# Side-chain replacements in a minibinder against a DUF4154 protein

An arginine near the C-terminus of the target, a DUF4154 domain-containing protein from Pseudomonadota, engaged the starting binder through charge, hydrogen bonding and packing at once. Nothing was assayed: all structures and effects on binding were computed predictions.

Target sequence: MKNLVLHLLISAVLYLPSQSLLADAAVDERAMKAAYLYNFTLFAQWPSLPDADFQFCVLGSTPLDEELTHLEGKKAQNGLPISIRWVLPNESFSGCQVLYIDERNRRTLDSLLHRLAASPVLTITDATGFADRGIMIEMRRQGPRIVFDVNLAAARRVNLDFSARLLKLASFVAYRS

Starting binder sequence: MKIRFSFFGSEEEVYEYDEEEMEEALENTWEYIENLIDGDDDDEELLRKFILLYLLDVYKRRR

The predicted pose of the binder on its target:
Amino acid sequence: MKNLVLHLLISAVLYLPSQSLLADAAVDERAMKAAYLYNFTLFAQWPSLPDADFQFCVLGSTPLDEELTHLEGKKAQNGLPISIRWVLPNESFSGCQVLYIDERNRRTLDSLLHRLAASPVLTITDATGFADRGIMIEMRRQGPRIVFDVNLAAARRVNLDFSARLLKLASFVAYRS
Amino acid sequence: MKIRFSFFGSEEEVYEYDEEEMEEALENTWEYIENLIDGDDDDEELLRKFILLYLLDVYKRRR
């Protein structure tokens, strides 16, 4: 009982229940999401990679924007440095290796998926239910941790694939559309 | 140096790291990650190492 109360207090510190602590807790979860996002760039497999920077695209403005700036210049596959590119909803996704899409894009998701249908762009979200609709990786909370689901069928339709190790770590893998 | 976070619904975990070892890992991140992928770690421990490396890099850049 005493250890349970201590663990709850430590967990509350990690989630930071005061206004300042709540902001710090959101930063901690956001840092974890950014860490997952970086690792997805290492385990996915594109049919081809550019001779230039690895383009990590972000659709619009998101709560992760500050944390995502930390990916700038980190090395992706083949030593390619990551370039973060904020893309407006009406702009082309040409050149993107990754497109991060959050909850703010729920209303326009079907239009977005139609525009991406033939492109080998790795689509990643933390918006609930987007993987079932064709987004390739969905991060979600499961209790106090972050897990992810993979829509492998959607990825393979555009010649994207994933390492076997990443697929083993997924909570769910959709092999069929 | 110590970092605190919780993984996979577990209690808070505290990680200590050798700063020189982590500096080498951060400088050679892609090669280090490739060696971890080929190593003997189970898949959960592998994910923990990758997350830890990223968080340490972010922490170092904020110093």

That arginine, Arg165, met Asp41, Asp43 and Leu46 of the 63-residue binder. From there, the binder's third helix crossed a largely hydrophobic target surface, spanning Ala31 to Phe43, and reached target His70 and Lys74. Each mutant was compared with its parent, the best design up to that point.

## 1. Mutant R61Y

R61Y was predicted to reduce binding. Arg61, late in the binder's third helix, had hydrogen-bonded to the backbone of target His70, despite lying near the like charge of target Lys74. The mutant could not be placed reliably, but losing that bond may have outweighed any relief from repulsion. Arg61 was retained.

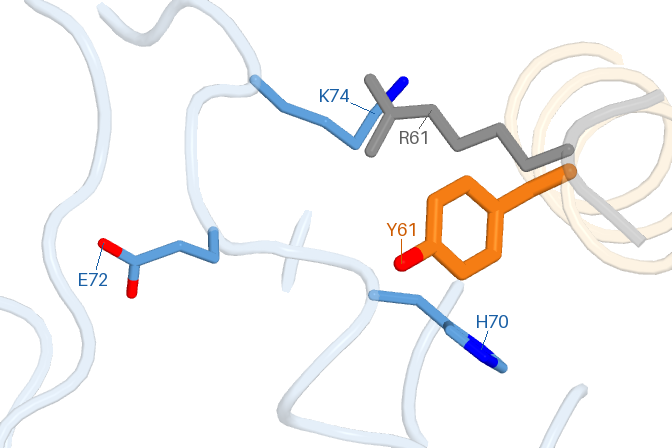
R61Y overlaid on the parent's pose, with the old side chain gray, the new one orange, and target His70, Glu72 and Lys74 blue. Only one of the repeated predictions is pictured each time, with dashes for its possible hydrogen bonds; the text goes by what most predictions agree on, which may be fewer bonds.

## 2. Mutant E12Y

E12Y rendered the binder less potent in the model. Glu12 lay in a binder loop with no persistent target contact, and the mutant's binding geometry was uncertain, so contacts did not explain the loss. The parent was kept.

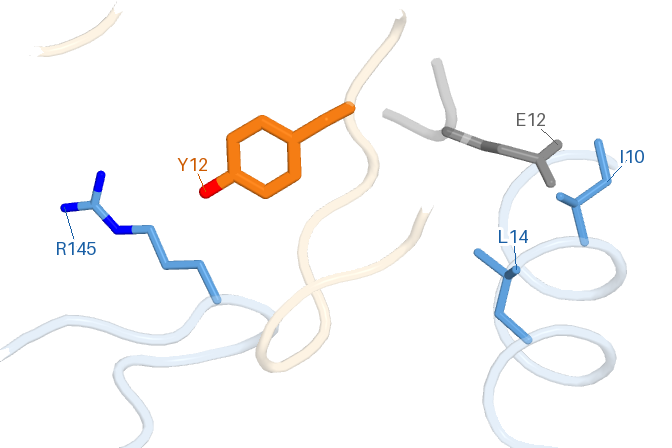
E12Y superimposed on the parent's pose, with target Ile10, Leu14 and Arg145.

## 3. Mutant F50L

The model estimated that F50L greatly boosted binding. In the third helix, Phe50 had rested against target Asn39 and Phe43, whereas leucine touched only Phe43. The binder shifted, bringing its Phe8 against target Asp28 and its Tyr54 against target Leu71, while its Arg61 left target His70 and Lys74. A smaller hydrophobic side chain perhaps let the helix seat better. This mutant became the parent.

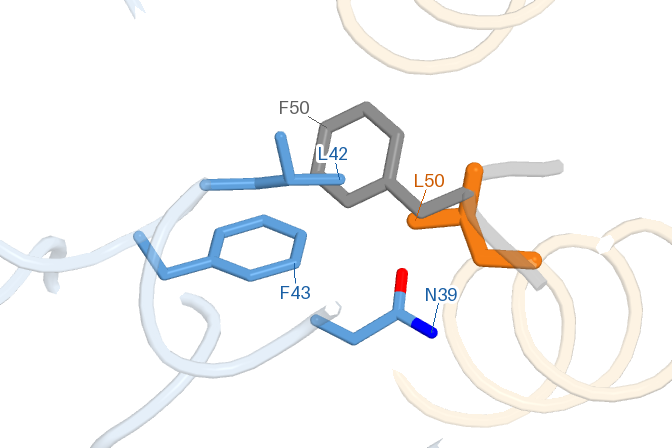
F50L with target Asn39, Leu42 and Phe43.

## 4. Mutant G9R/L50E

Predicted affinity for G9R with L50E fell far below the parent's, and no dependable pose emerged. Binder Gly9, in a loop, had lacked a regular partner, while Leu50 had touched target Phe43. Burying a carboxylate beside that ring was a plausible cost, although replacing the flexible glycine could also have mattered. Neither replacement was kept.

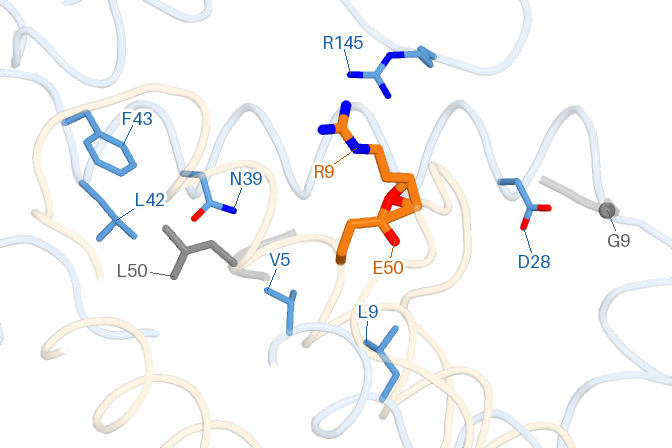
G9R and L50E overlaid on the parent's pose, with target residues including Asp28, Phe43 and Arg145.

## 5. Mutant T29E

Once T29E was made, the binder was expected to grip the target more tightly. Thr29, in the second helix, had made no lasting contact, but the longer, negatively charged glutamate formed a salt bridge with target Lys74, a likely source of the gain. Binder Arg61 also regained its bond to the target His70 backbone, again approaching Lys74. T29E was carried forward.

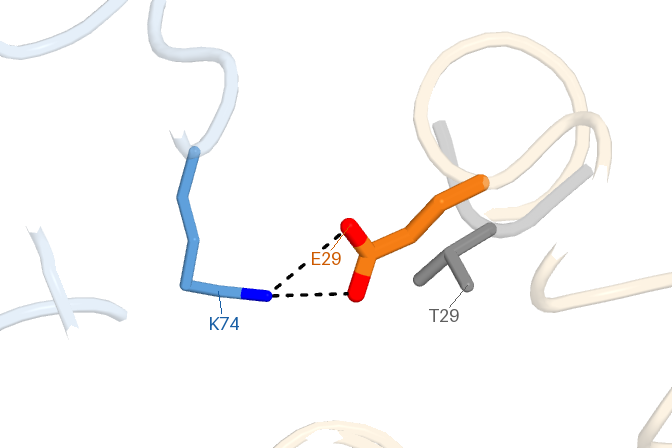
T29E with target Lys74.

## 6. Mutant L55V/D57Y

The mutant bearing L55V and D57Y was predicted to associate about as readily as the parent. In the third helix, Val55 preserved leucine's contact with target Val27. Tyr57 exchanged aspartate's salt bridge to target Lys74 for packing against that lysine, and bonded to the target His70 backbone in place of binder Arg61. Gains and losses may have balanced, and the parent was retained.

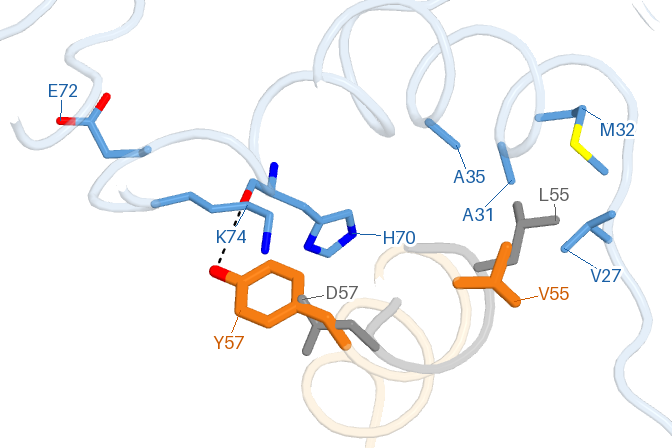
L55V and D57Y with target residues including Val27, His70 and Lys74.

## 7. Mutant F8Y

For F8Y, the prediction was essentially unchanged binding. Phe8, in a binder loop, had paired its backbone with target Val27 and nestled among Asp28, Glu29, Met32, Arg141, Pro144, Arg145 and Ile146. Tyrosine kept only Glu29 and Arg141, adding a hydrogen bond to the former. Binder Phe7 took over target Pro144 and Ile146, possibly compensating. F8Y was not adopted.

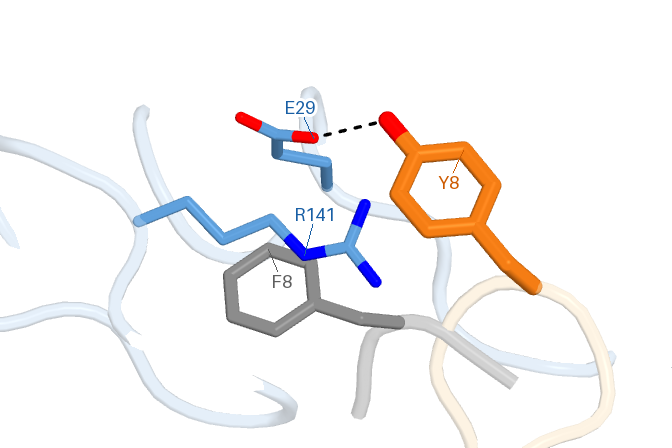
F8Y with target Glu29 and Arg141, the parent superimposed on the mutant's pose.

## 8. Mutant K2I/L47F

K2I with L47F rendered the binder more potent, as modelled. In the third helix, Leu47 had touched target Tyr36 and Leu169. Phenylalanine also reached Asn39, Phe43 and Leu166, and its backbone hydrogen-bonded to Asn39. As the binder moved, its Ile37 met target Phe43 and its Asp43 paired with target Lys168.

In the first strand, Ile2 lost lysine's backbone bond to target Ala23, and neighbouring contacts with target Leu21, Ala25 and Val27 also lapsed. Better filling of a hydrophobic pocket could explain the gain, but neither replacement was tested alone. Both entered the parent.

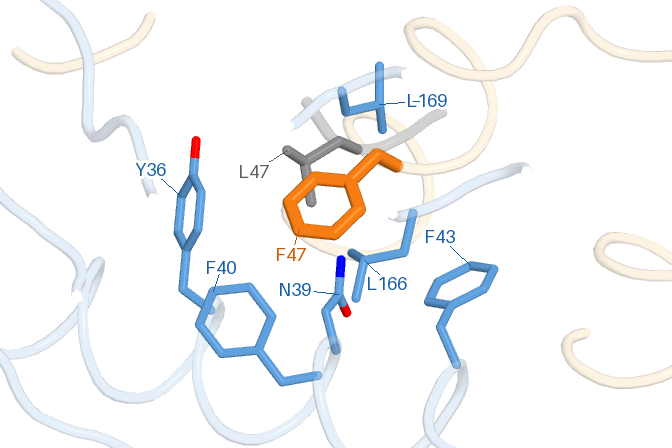
L47F among target Tyr36, Asn39, Phe40, Phe43, Leu166 and Leu169.

## 9. Mutant I51P

The model estimated that I51P sharply diminished binding. Binder Ile51 had lain against target Ala35, Tyr36 and Asn39; proline retained only Tyr36, and in the altered pose binder Phe47 lost its hold on Asn39. Lacking an amide hydrogen, proline probably distorted the third helix as well as offering less surface. Ile51 was kept.

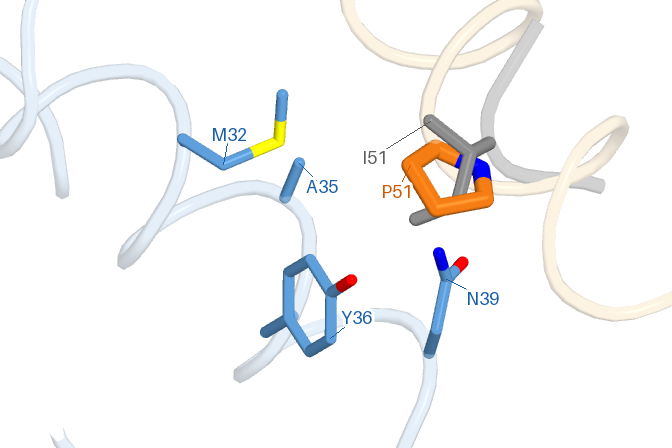
I51P with target Met32, Ala35, Tyr36 and Asn39.

## 10. Mutant L55A

Computed affinity declined with L55A. Leu55, in the third helix, had covered target Ala31 and Met32, whereas alanine made no consistent contact, presumably because its methyl group was too short. The binder resettled, with its Ile51 trading target Asn39 for Met32 and its Glu44 losing a salt bridge to target Arg145. The parent stood.

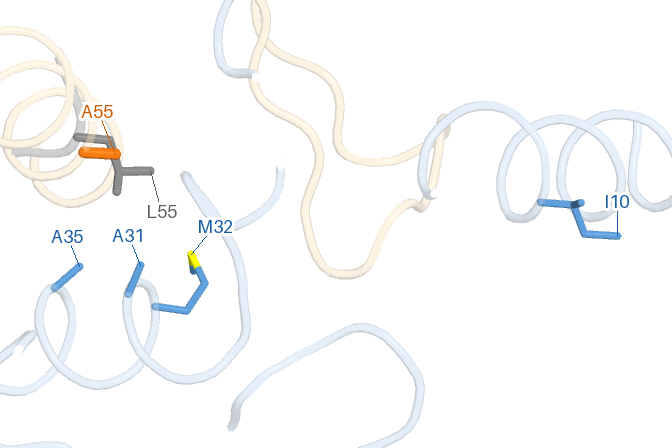
L55A with target Ile10, Ala31, Met32 and Ala35.

## 11. Mutant F47E/I51F

With F47E and I51F in place, the binder was expected to grip far more loosely, and its position could not be assigned with confidence. Binder Phe47 and Ile51, a helical turn apart, had shared target Tyr36 and Asn39. Buried charge at position 47, crowding at position 51, or both may have been responsible. The pair was set aside.

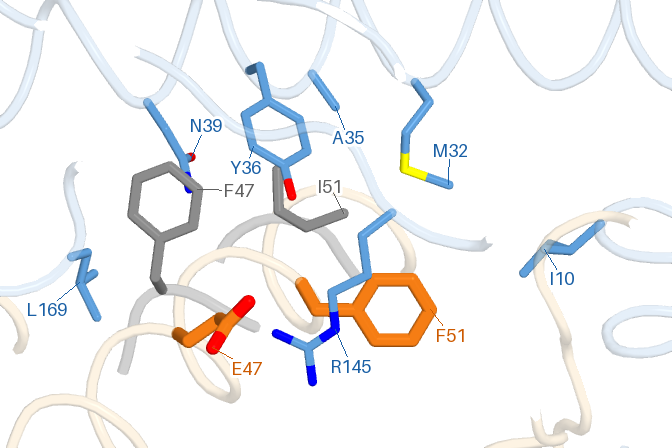
F47E and I51F overlaid on the parent's pose, with target residues including Ala35, Tyr36, Asn39 and Leu169.

## 12. Mutant E29D/F47V

The mutant combining E29D and F47V was predicted to associate much less readily than the parent. Binder Asp29, a methylene shorter than glutamate, no longer bridged to target Lys74. Binder Val47 touched only target Leu169 in the pocket that phenylalanine had occupied, and the pose changed. Both side chains seemed to lack reach, though their effects could not be separated. Neither was retained.

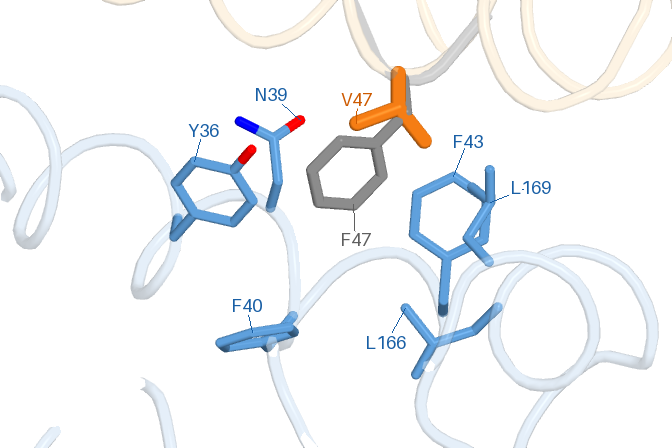
F47V with target Tyr36, Asn39, Phe40, Phe43, Leu166 and Leu169.

## 13. Mutant D57T

D57T was predicted to reduce binding. Asp57, in the third helix, had formed a salt bridge with target Lys74, which the neutral threonine only grazed. The binder also moved, separating its Glu13 from target Arg145 and its Ile37 from target Phe43. Unlike the earlier tyrosine, threonine apparently offered little in exchange for the lost charge. Asp57 remained.

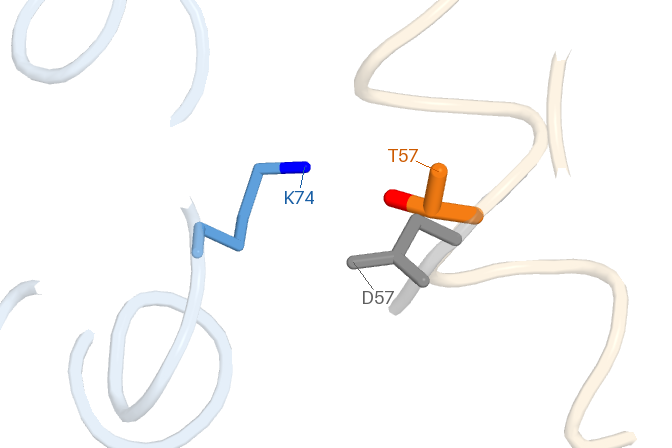
D57T with target Lys74, the parent superimposed on the mutant's pose.

## 14. Mutant I2F/L46P

I2F with L46P left the binder less potent in the calculation. Neither residue at binder position 2 engaged the target steadily. Early in the third helix, Leu46 had contacted target Phe43 and Arg165, but proline kept only the arginine, which binder Ile37 and Asp43 released as the complex rearranged. Proline may have disturbed the helix, although its effect was not isolated. The parent was unchanged.

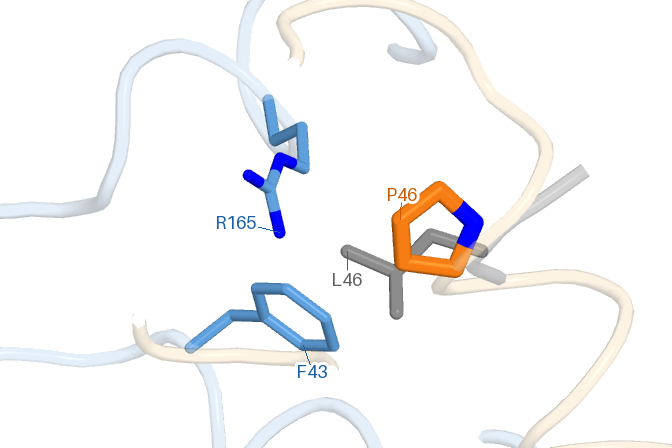
L46P with target Phe43 and Arg165.

## 15. Mutant L36Y/I37N

The model estimated that L36Y with I37N greatly diminished binding. In the second helix, position 36 merely brushed target Arg165 as either leucine or tyrosine. Ile37 had leaned on target Phe43 and bonded through its backbone to Arg165; in the shifted pose, asparagine kept only a glancing contact with the arginine. Lost hydrophobic cover over Phe43 was a possible cause, though the tyrosine could have contributed. Both were discarded.

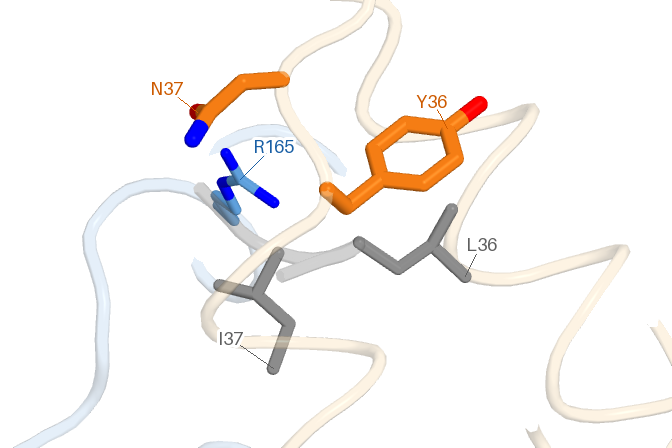
L36Y and I37N with target Arg165, the parent superimposed on the mutant's pose.

## 16. Mutant F47D

Predicted affinity dropped steeply with F47D, and the mutant found no well-defined binding mode. Binder Phe47 had been surrounded by target Tyr36, Asn39, Phe43, Leu166 and Leu169. Made alone, this replacement supported the inference that a short, charged side chain suited that mostly nonpolar pocket poorly. Phe47 was retained.

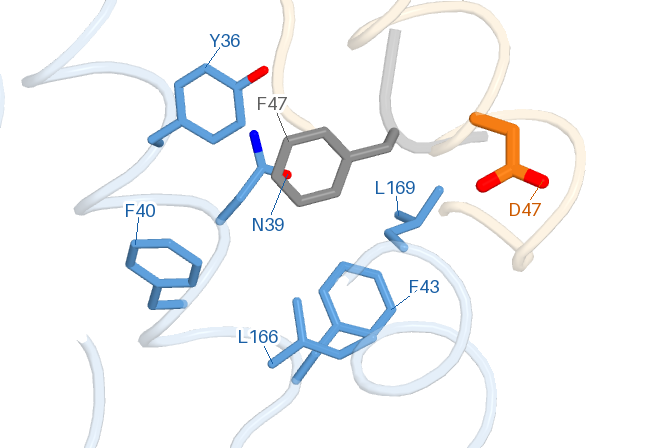
F47D overlaid on the parent's pose, with target residues including Tyr36, Phe43, Leu166 and Leu169.

## 17. Mutant D43Y/Y59F

Once D43Y and Y59F were made, a looser grip was expected. At the start of the third helix, Tyr43 lay against target Arg165, Lys168 and Leu169 but lacked aspartate's salt bridges to the basic pair. Near the other end, position 59 moved from target Leu9 to Ala25 and Val27. The repositioned binder also lost the bond from its Asp41 backbone to Arg165. Poorer charge pairing was a plausible, though unisolated, cause. The parent was kept.

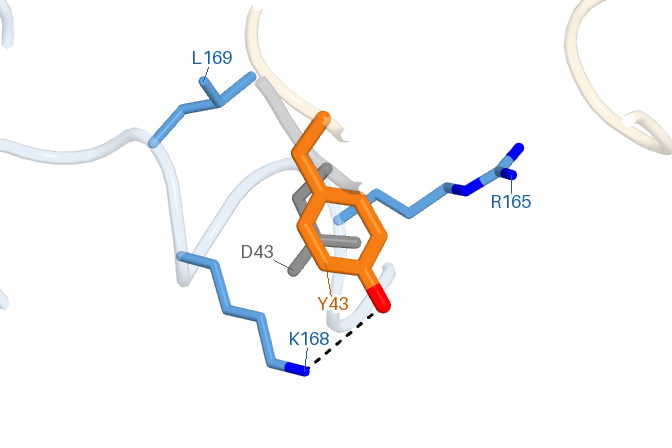
D43Y with target Arg165, Lys168 and Leu169.

## 18. Mutant I33M

The I33M mutant was modelled as associating less readily than the parent. Ile33, in the second helix, had spanned target Tyr38 and Leu42, whereas methionine touched only Tyr38. With the accompanying movement, binder Phe8 and Tyr59 left target Asp28 and Leu9, respectively. Branched isoleucine probably fitted this surface better than a flexible chain did, and it was retained.

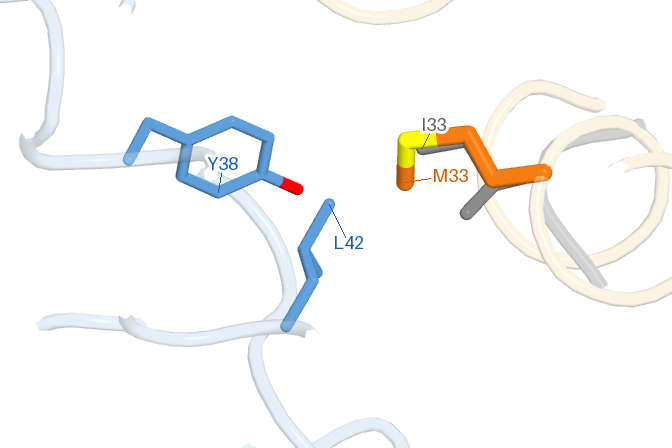
I33M with target Tyr38 and Leu42, the parent superimposed on the mutant's pose.

## The preferred design and the requirements of the target

The best design carried K2I, T29E, L47F and F50L, and was predicted to bind far better than the starting binder.

Its sequence was: MIIRFSFFGSEEEVYEYDEEEMEEALENEWEYIENLIDGDDDDEELFRKLILLYLLDVYKRRR

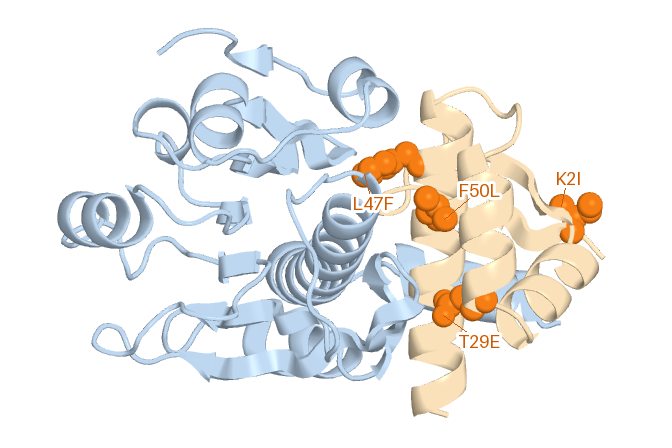
The whole final complex, with the target pale blue, the binder pale orange, and the side chains introduced by K2I, T29E, L47F and F50L as orange spheres.

The predictions favored a hydrophobic face on the binder's third helix, at the centre of a confidently modelled interface. This comprised an aromatic ring at position 47 among target Tyr36, Phe43, Leu166 and Leu169, leucine in preference to phenylalanine at 50, isoleucine at 51, and a nonpolar side chain larger than alanine at 55. Binder Ile33, Ile37 and Leu46 extended the face over target Tyr38, Leu42 and Phe43. Binder Trp30 and Tyr54 also packed broadly but were never varied, and position 8 accepted phenylalanine or tyrosine.

At the rim, the predictions favored acidic binder residues facing basic target residues: Glu29 and Asp57 at Lys74, and Asp43 at Arg165 and Lys168. Tyrosine was tolerated at 57, at least alongside L55V, while arginine was preferred to tyrosine at 61. Partly on the evidence of paired replacements, the predictions argued against acidic residues at 47 or 50, proline in the third helix, a polar residue at 37, and side chains too short to reach their partners.